Ranking antibody variants against a Bacillales spore coat protein

The site on this Bacillales spore coat protein posed a problem of mixed chemistry. Its helices and a short connecting loop placed alanine, methionine and isoleucine among asparagine, glutamine and histidine, so a binder had to cover nonpolar surface without leaving buried polar groups short of hydrogen bonds.

Target sequence: MMEPISTKELDYVTDSMSNEDLIIKQCAVLAASTQQNATHSLCMDIINVHNHHYNTLMQTLHQHVPMAPTQNYN

Starting antibody Fv: VH: QVQLVQSGAEVKKPGASVKVSCKASGYTFTDHDIHWVRQAPGQGLEWMGWIRPLVGLTNYAQKVQGRVTMTADTSTSTAYMDLRSLRSDDTAVYYCARQLGLKGLTVWGQGTTVTVSS VL: DIVMTQTPLSLSVTPGQPASISCKSSQSLLDEGVGNLLYWYLQKPGQPPQLLIYEASNRASGVPDRFSGSGSGTDFTLKISRVEAEDVGIYYCMQGLQTPFTFGQGTKVEIK

HC and LC mark the antibody's heavy and light chains, each numbered sequentially, and residues without a prefix belong to the target. All structures and binding effects were computed, and none was tested by experiment. Each trial modified the best design so far, called the reference. Initially this was the starting Fv, which had no reliable pose on the target.

Trial 1, HC G101S + LC D31L, ranked worse. It gave a CDR-H3 glycine a small polar side chain and made an acidic CDR-L1 position hydrophobic. Neither design was placed reliably enough for contacts to explain the drop.

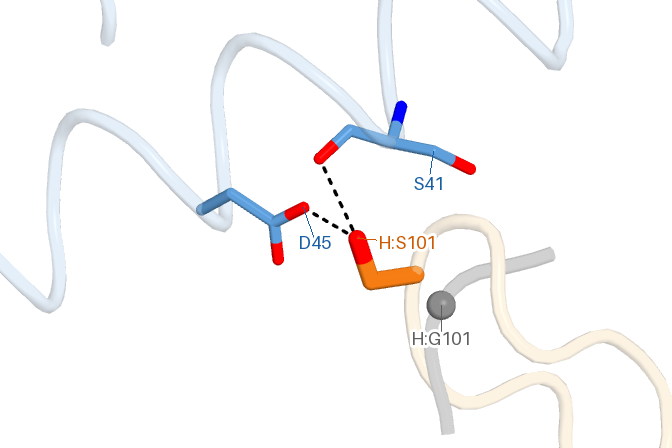
HC G101S is shown near S41 and D45, with the old side chain gray, the new one orange and target residues blue. Here and below, any dashes link polar atoms that lie close in one sampled model; the description keeps to bonds found in a majority of the models.

In trial 2, LC D31L + LC T99I also ranked worse. Both swaps replaced polar groups with hydrocarbon, in CDR-L1 and CDR-L3 respectively. The pose stayed uncertain, and their effects could not be separated.

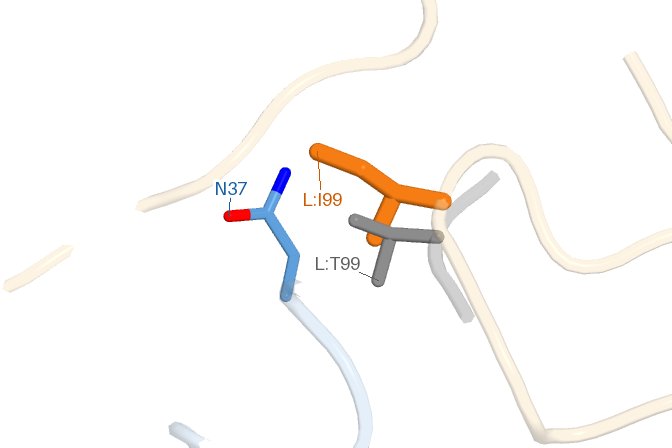
LC T99I is shown near N37, with the old binder overlaid on the new pose.

HC D31Q + HC G101H, in trial 3, ranked about the same as the reference. Removing a CDR-H1 charge while adding an imidazole ring to CDR-H3 left the placement unresolved, and neither swap was kept.

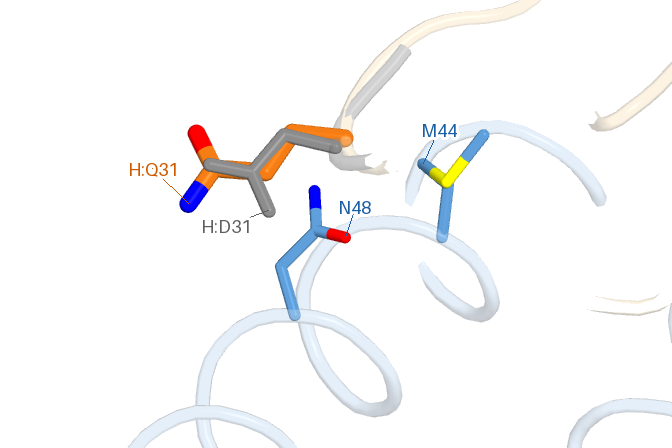
HC D31Q is shown with M44 and N48.

Trial 4 introduced HC L57R and ranked worse. A CDR-H2 leucine became long and positively charged, but there were no dependable contacts to show why that hurt.

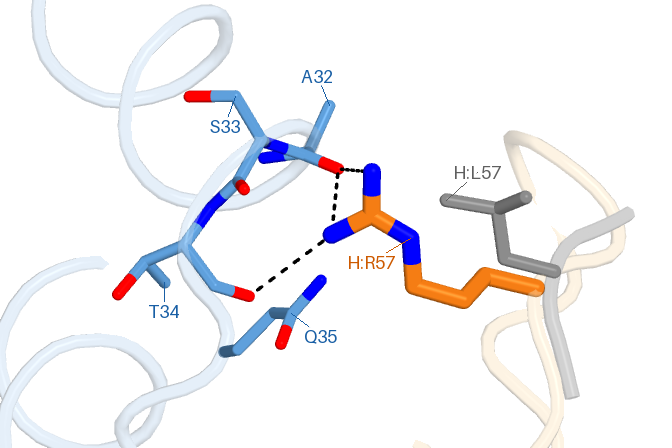
HC L57R is shown near A32, S33, T34 and Q35, with the old binder overlaid on the new pose.

With LC T99Q, trial 5 left the ranking essentially unchanged. A longer polar side chain in CDR-L3 did not settle the pose, and the swap was dropped.

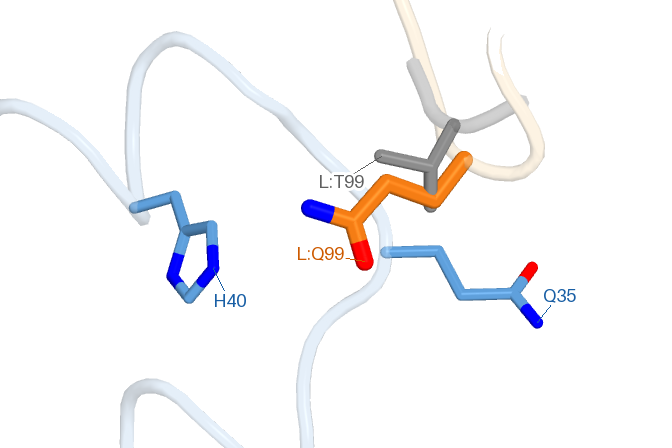
LC T99Q is shown with Q35 and H40.

Trial 6, HC L102K, ranked worse. It exchanged a branched CDR-H3 hydrocarbon for a flexible cation, again without a trustworthy interface to interpret.

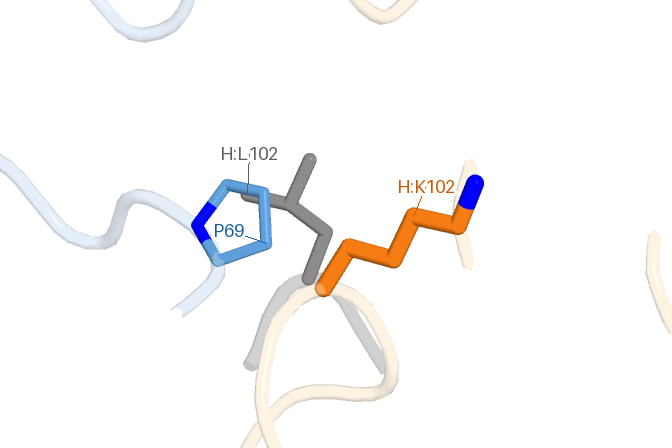
HC L102K is shown near P69, with the old binder overlaid on the new pose.

HC D33I ranked worse in trial 7. Isoleucine removed both the charge and the hydrogen-bonding ability of this CDR-H1 side chain, and the uncertain pose could not show whether either mattered.

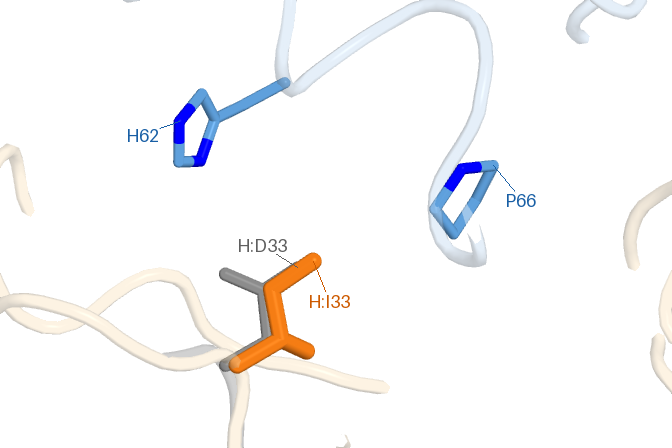
HC D33I is shown near H62 and P66, with the old binder overlaid on the new pose.

Trial 8 combined HC L57T + HC L102Y and ranked worse. The CDR-H2 leucine became smaller and polar, while the CDR-H3 leucine became aromatic. No reliable placement emerged.

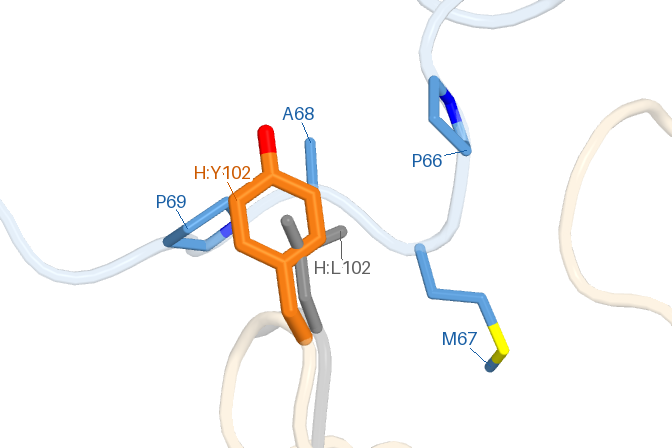
HC L102Y is shown near P66, M67, A68 and P69, with the old binder overlaid on the new pose.

In trial 9, LC L37K + LC L97W ranked worse. These swaps added a positive charge to CDR-L1 and a bulky indole to CDR-L3, with no firm contacts to explain the outcome.

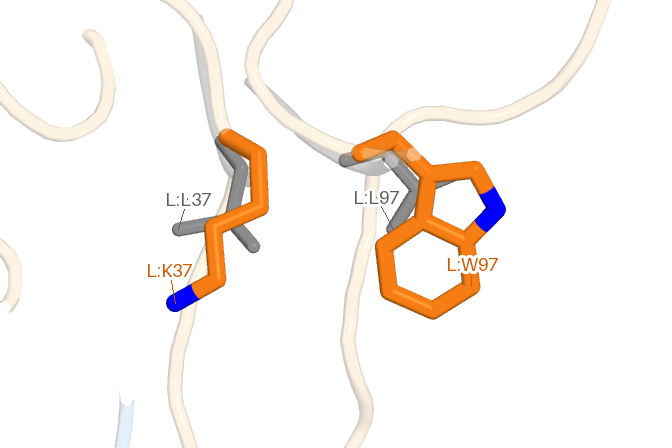
LC L97W and LC L37K are shown with the old binder overlaid on the new pose and no target residue close enough to draw.

LC T99P, trial 10, ranked worse too. Proline restricted the CDR-L3 backbone and removed its amide hydrogen at that position, though the pose was too doubtful to assign a cause. The starting Fv remained the reference.

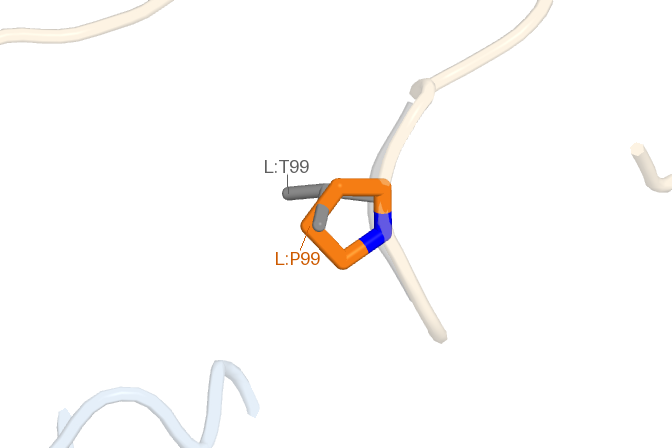
LC T99P is shown with the old binder overlaid on the new pose and no target residue close enough to draw.

Trial 11, HC D33S + LC T99I, ranked better and became the reference. The model now gave a defined interface. HC S33 hydrogen-bonded to H40 on a target helix, while LC I99 lay against Q35 in the target loop and formed a backbone-to-backbone hydrogen bond with it. A small hydroxyl plausibly suited the histidine, and isoleucine could cover glutamine's methylene groups, but this trial alone could not divide the credit.

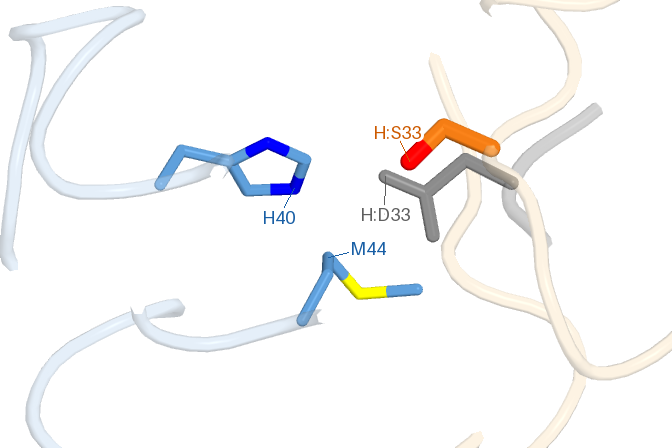
HC D33S is shown with H40 and M44.

The reversal LC I99T ranked worse in trial 12. Threonine kept the backbone pairing with Q35 and added another hydrogen bond involving backbone, yet lost the packing against that residue. The nonpolar contact therefore seemed worth more than the extra bond. This variant still had a defined pose and differed from the start only by HC D33S, so serine was enough to settle the placement in that background.

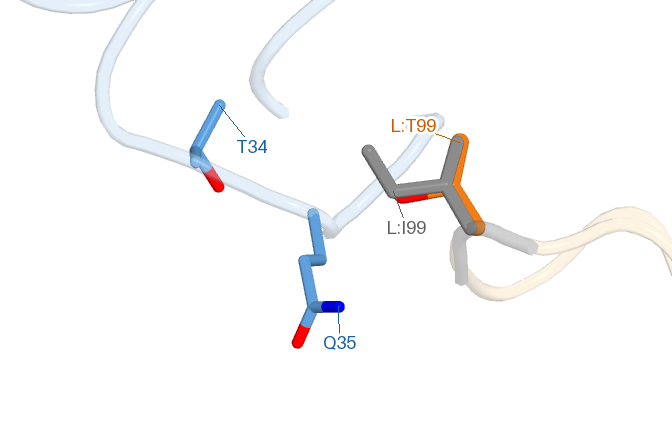
LC I99T is shown with T34 and Q35.

Trial 13 applied LC V34Y + LC Y39I + LC I99T and ranked worse. In CDR-L1, LC Y34 rested on A38, which valine had only grazed, whereas LC I39 lost the tyrosine's faint contact with N37. LC T99 again kept its backbone pairing but gave up packing on Q35. Elsewhere, LC Q98 gained contact with Q35 and HC R52 stopped packing against H40. The gains apparently did not cover the losses.

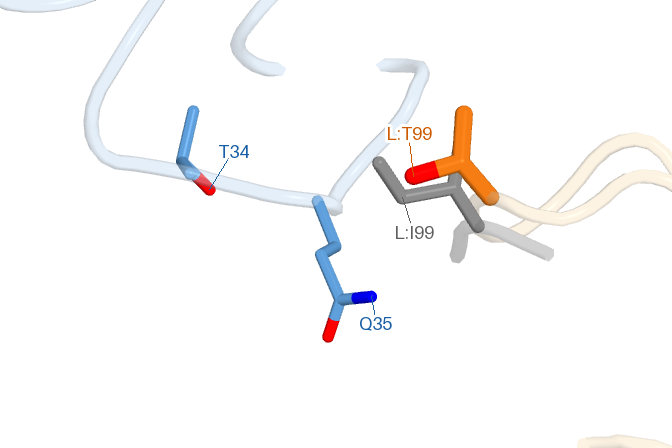
LC I99T is shown beside T34 and Q35.

HC L102K, repeated on the current reference in trial 14, ranked far worse. The CDR-H3 leucine had nestled against N37 and S41, and with lysine the antibody could no longer be placed reliably. Although both neighbors were polar, they were uncharged, and partly burying an unpaired charge between them was probably costly.

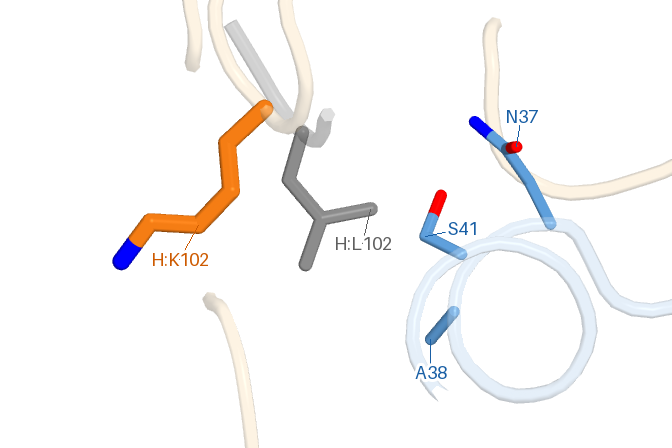
HC L102K is shown with N37, A38 and S41.

In trial 15, HC L54E + LC V34I + LC I99P ranked far worse, and the defined pose disappeared. In the reference, HC L54 leaned on N51, LC V34 brushed A38 and LC I99 held Q35 through packing and backbone pairing. Glutamate may have been hard to bury against N51, and proline may have disrupted the pairing, but no swap was isolated.

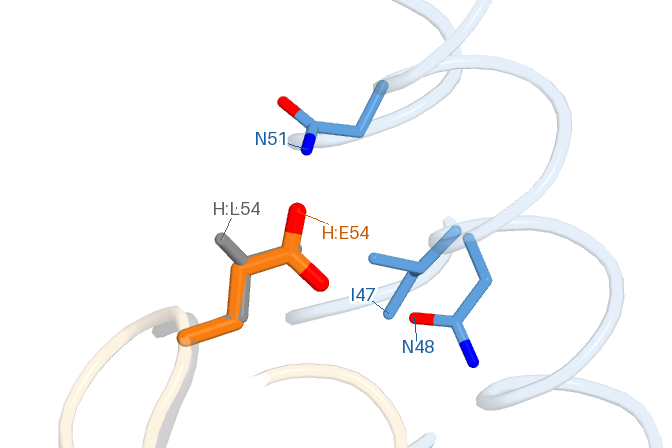
HC L54E is shown near I47, N48 and N51, with the variant overlaid on the earlier design's pose.

Trial 16, HC D31E, ranked better and was carried forward. Like aspartate, the CDR-H1 glutamate packed against N48 and made a backbone hydrogen bond to it, but it also hydrogen-bonded to H52. The extra methylene probably gave the same charge the reach it needed. Nearby, HC R52 gained contact with A31 and a hydrogen bond to H40, and HC N59 bonded to the backbone of A32, so some benefit may have been indirect.

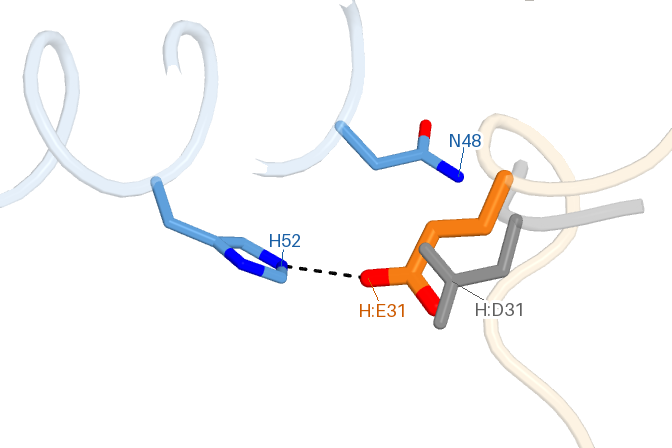
HC D31E is shown with N48 and H52.

HC S33D + HC R52Y + HC V55L ranked better in trial 17 and became the reference. In CDR-H2, HC R52 had spread across A31, A32, H40 and M44, with a hydrogen bond to H40. Tyrosine instead covered M44 and I47 and hydrogen-bonded to N48, a plausible match of ring and hydroxyl to a hydrophobic patch with a polar edge. HC L55 also met I47, whereas valine had touched A28. HC D33 kept serine's hydrogen bond to H40, HC L102 gained contact with A38, and HC N59 lost its bond to A32. The starting aspartate was thus workable among these new neighbors, although its own contribution, like those of the other swaps, remained unknown.

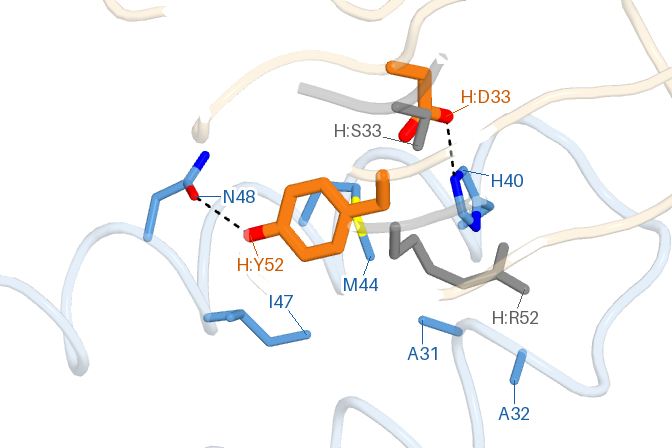
HC R52Y and HC S33D are shown with A31, A32, H40, M44, I47 and N48.

Trial 18, HC D33Y + LC G96L, ranked far worse. HC Y33 retained the hydrogen bond to H40 and added packing on H40 and M44, while LC L96 in CDR-L3 kept glycine's backbone bond to N37. Those local contacts did not explain the fall. However, HC L102 lost its packing on N37 and A38, suggesting that bulk at one or both positions disturbed the neighboring fit.

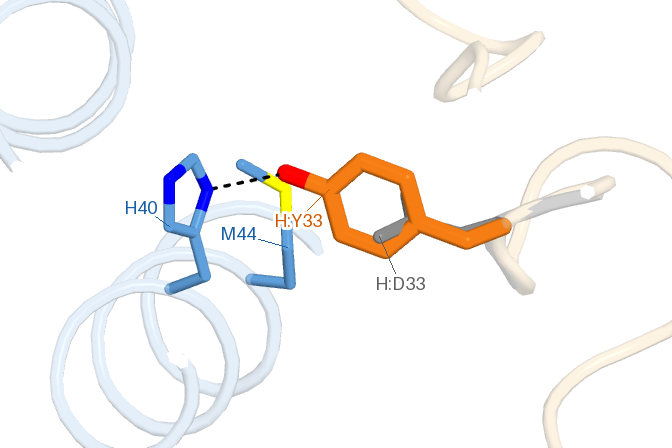
HC D33Y is shown with H40 and M44.

The best design overall came from trial 17. It carried HC D31E + HC R52Y + HC V55L + LC T99I, ranked far better than the start and had a confidently predicted interface.

Final sequence: VH: QVQLVQSGAEVKKPGASVKVSCKASGYTFTEHDIHWVRQAPGQGLEWMGWIYPLLGLTNYAQKVQGRVTMTADTSTSTAYMDLRSLRSDDTAVYYCARQLGLKGLTVWGQGTTVTVSS VL: DIVMTQTPLSLSVTPGQPASISCKSSQSLLDEGVGNLLYWYLQKPGQPPQLLIYEASNRASGVPDRFSGSGSGTDFTLKISRVEAEDVGIYYCMQGLQIPFTFGQGTKVEIK

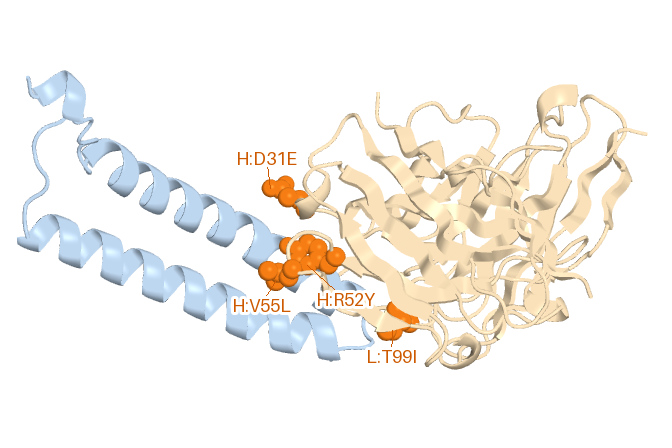
The final complex is shown with the target pale blue, the binder pale orange and side chains that differ from the start as orange spheres.

Along the target helices, the predictions favored hydrophobic coverage bordered by hydrogen bonds. HC Y52 and HC L55 together covered the M44 and I47 patch, HC L57 lay on A28 and A32, HC L54 on N51 and HC W50 on H40. The longer acid at HC E31 spanned N48 and H52. HC position 33 did best with a small polar partner for H40, either serine or, alongside HC Y52 and HC L55, aspartate.

Around the target loop, the models favored backbone pairing supported by nonpolar side chains. LC I99 supplied both at Q35. N37 was held by the backbones of LC G96 and LC L97, a hydrogen bond from HC Q99 and packing from LC F101 and HC L102, which also covered A38 and S41. The single swaps to avoid, by these predictions, were a positive charge at HC L102 or HC L57, isoleucine at HC position 33, and proline or threonine in place of LC I99. An acid at HC L54, and added bulk at HC D33 together with LC G96, also looked unfavorable, though that evidence came only from combined swaps.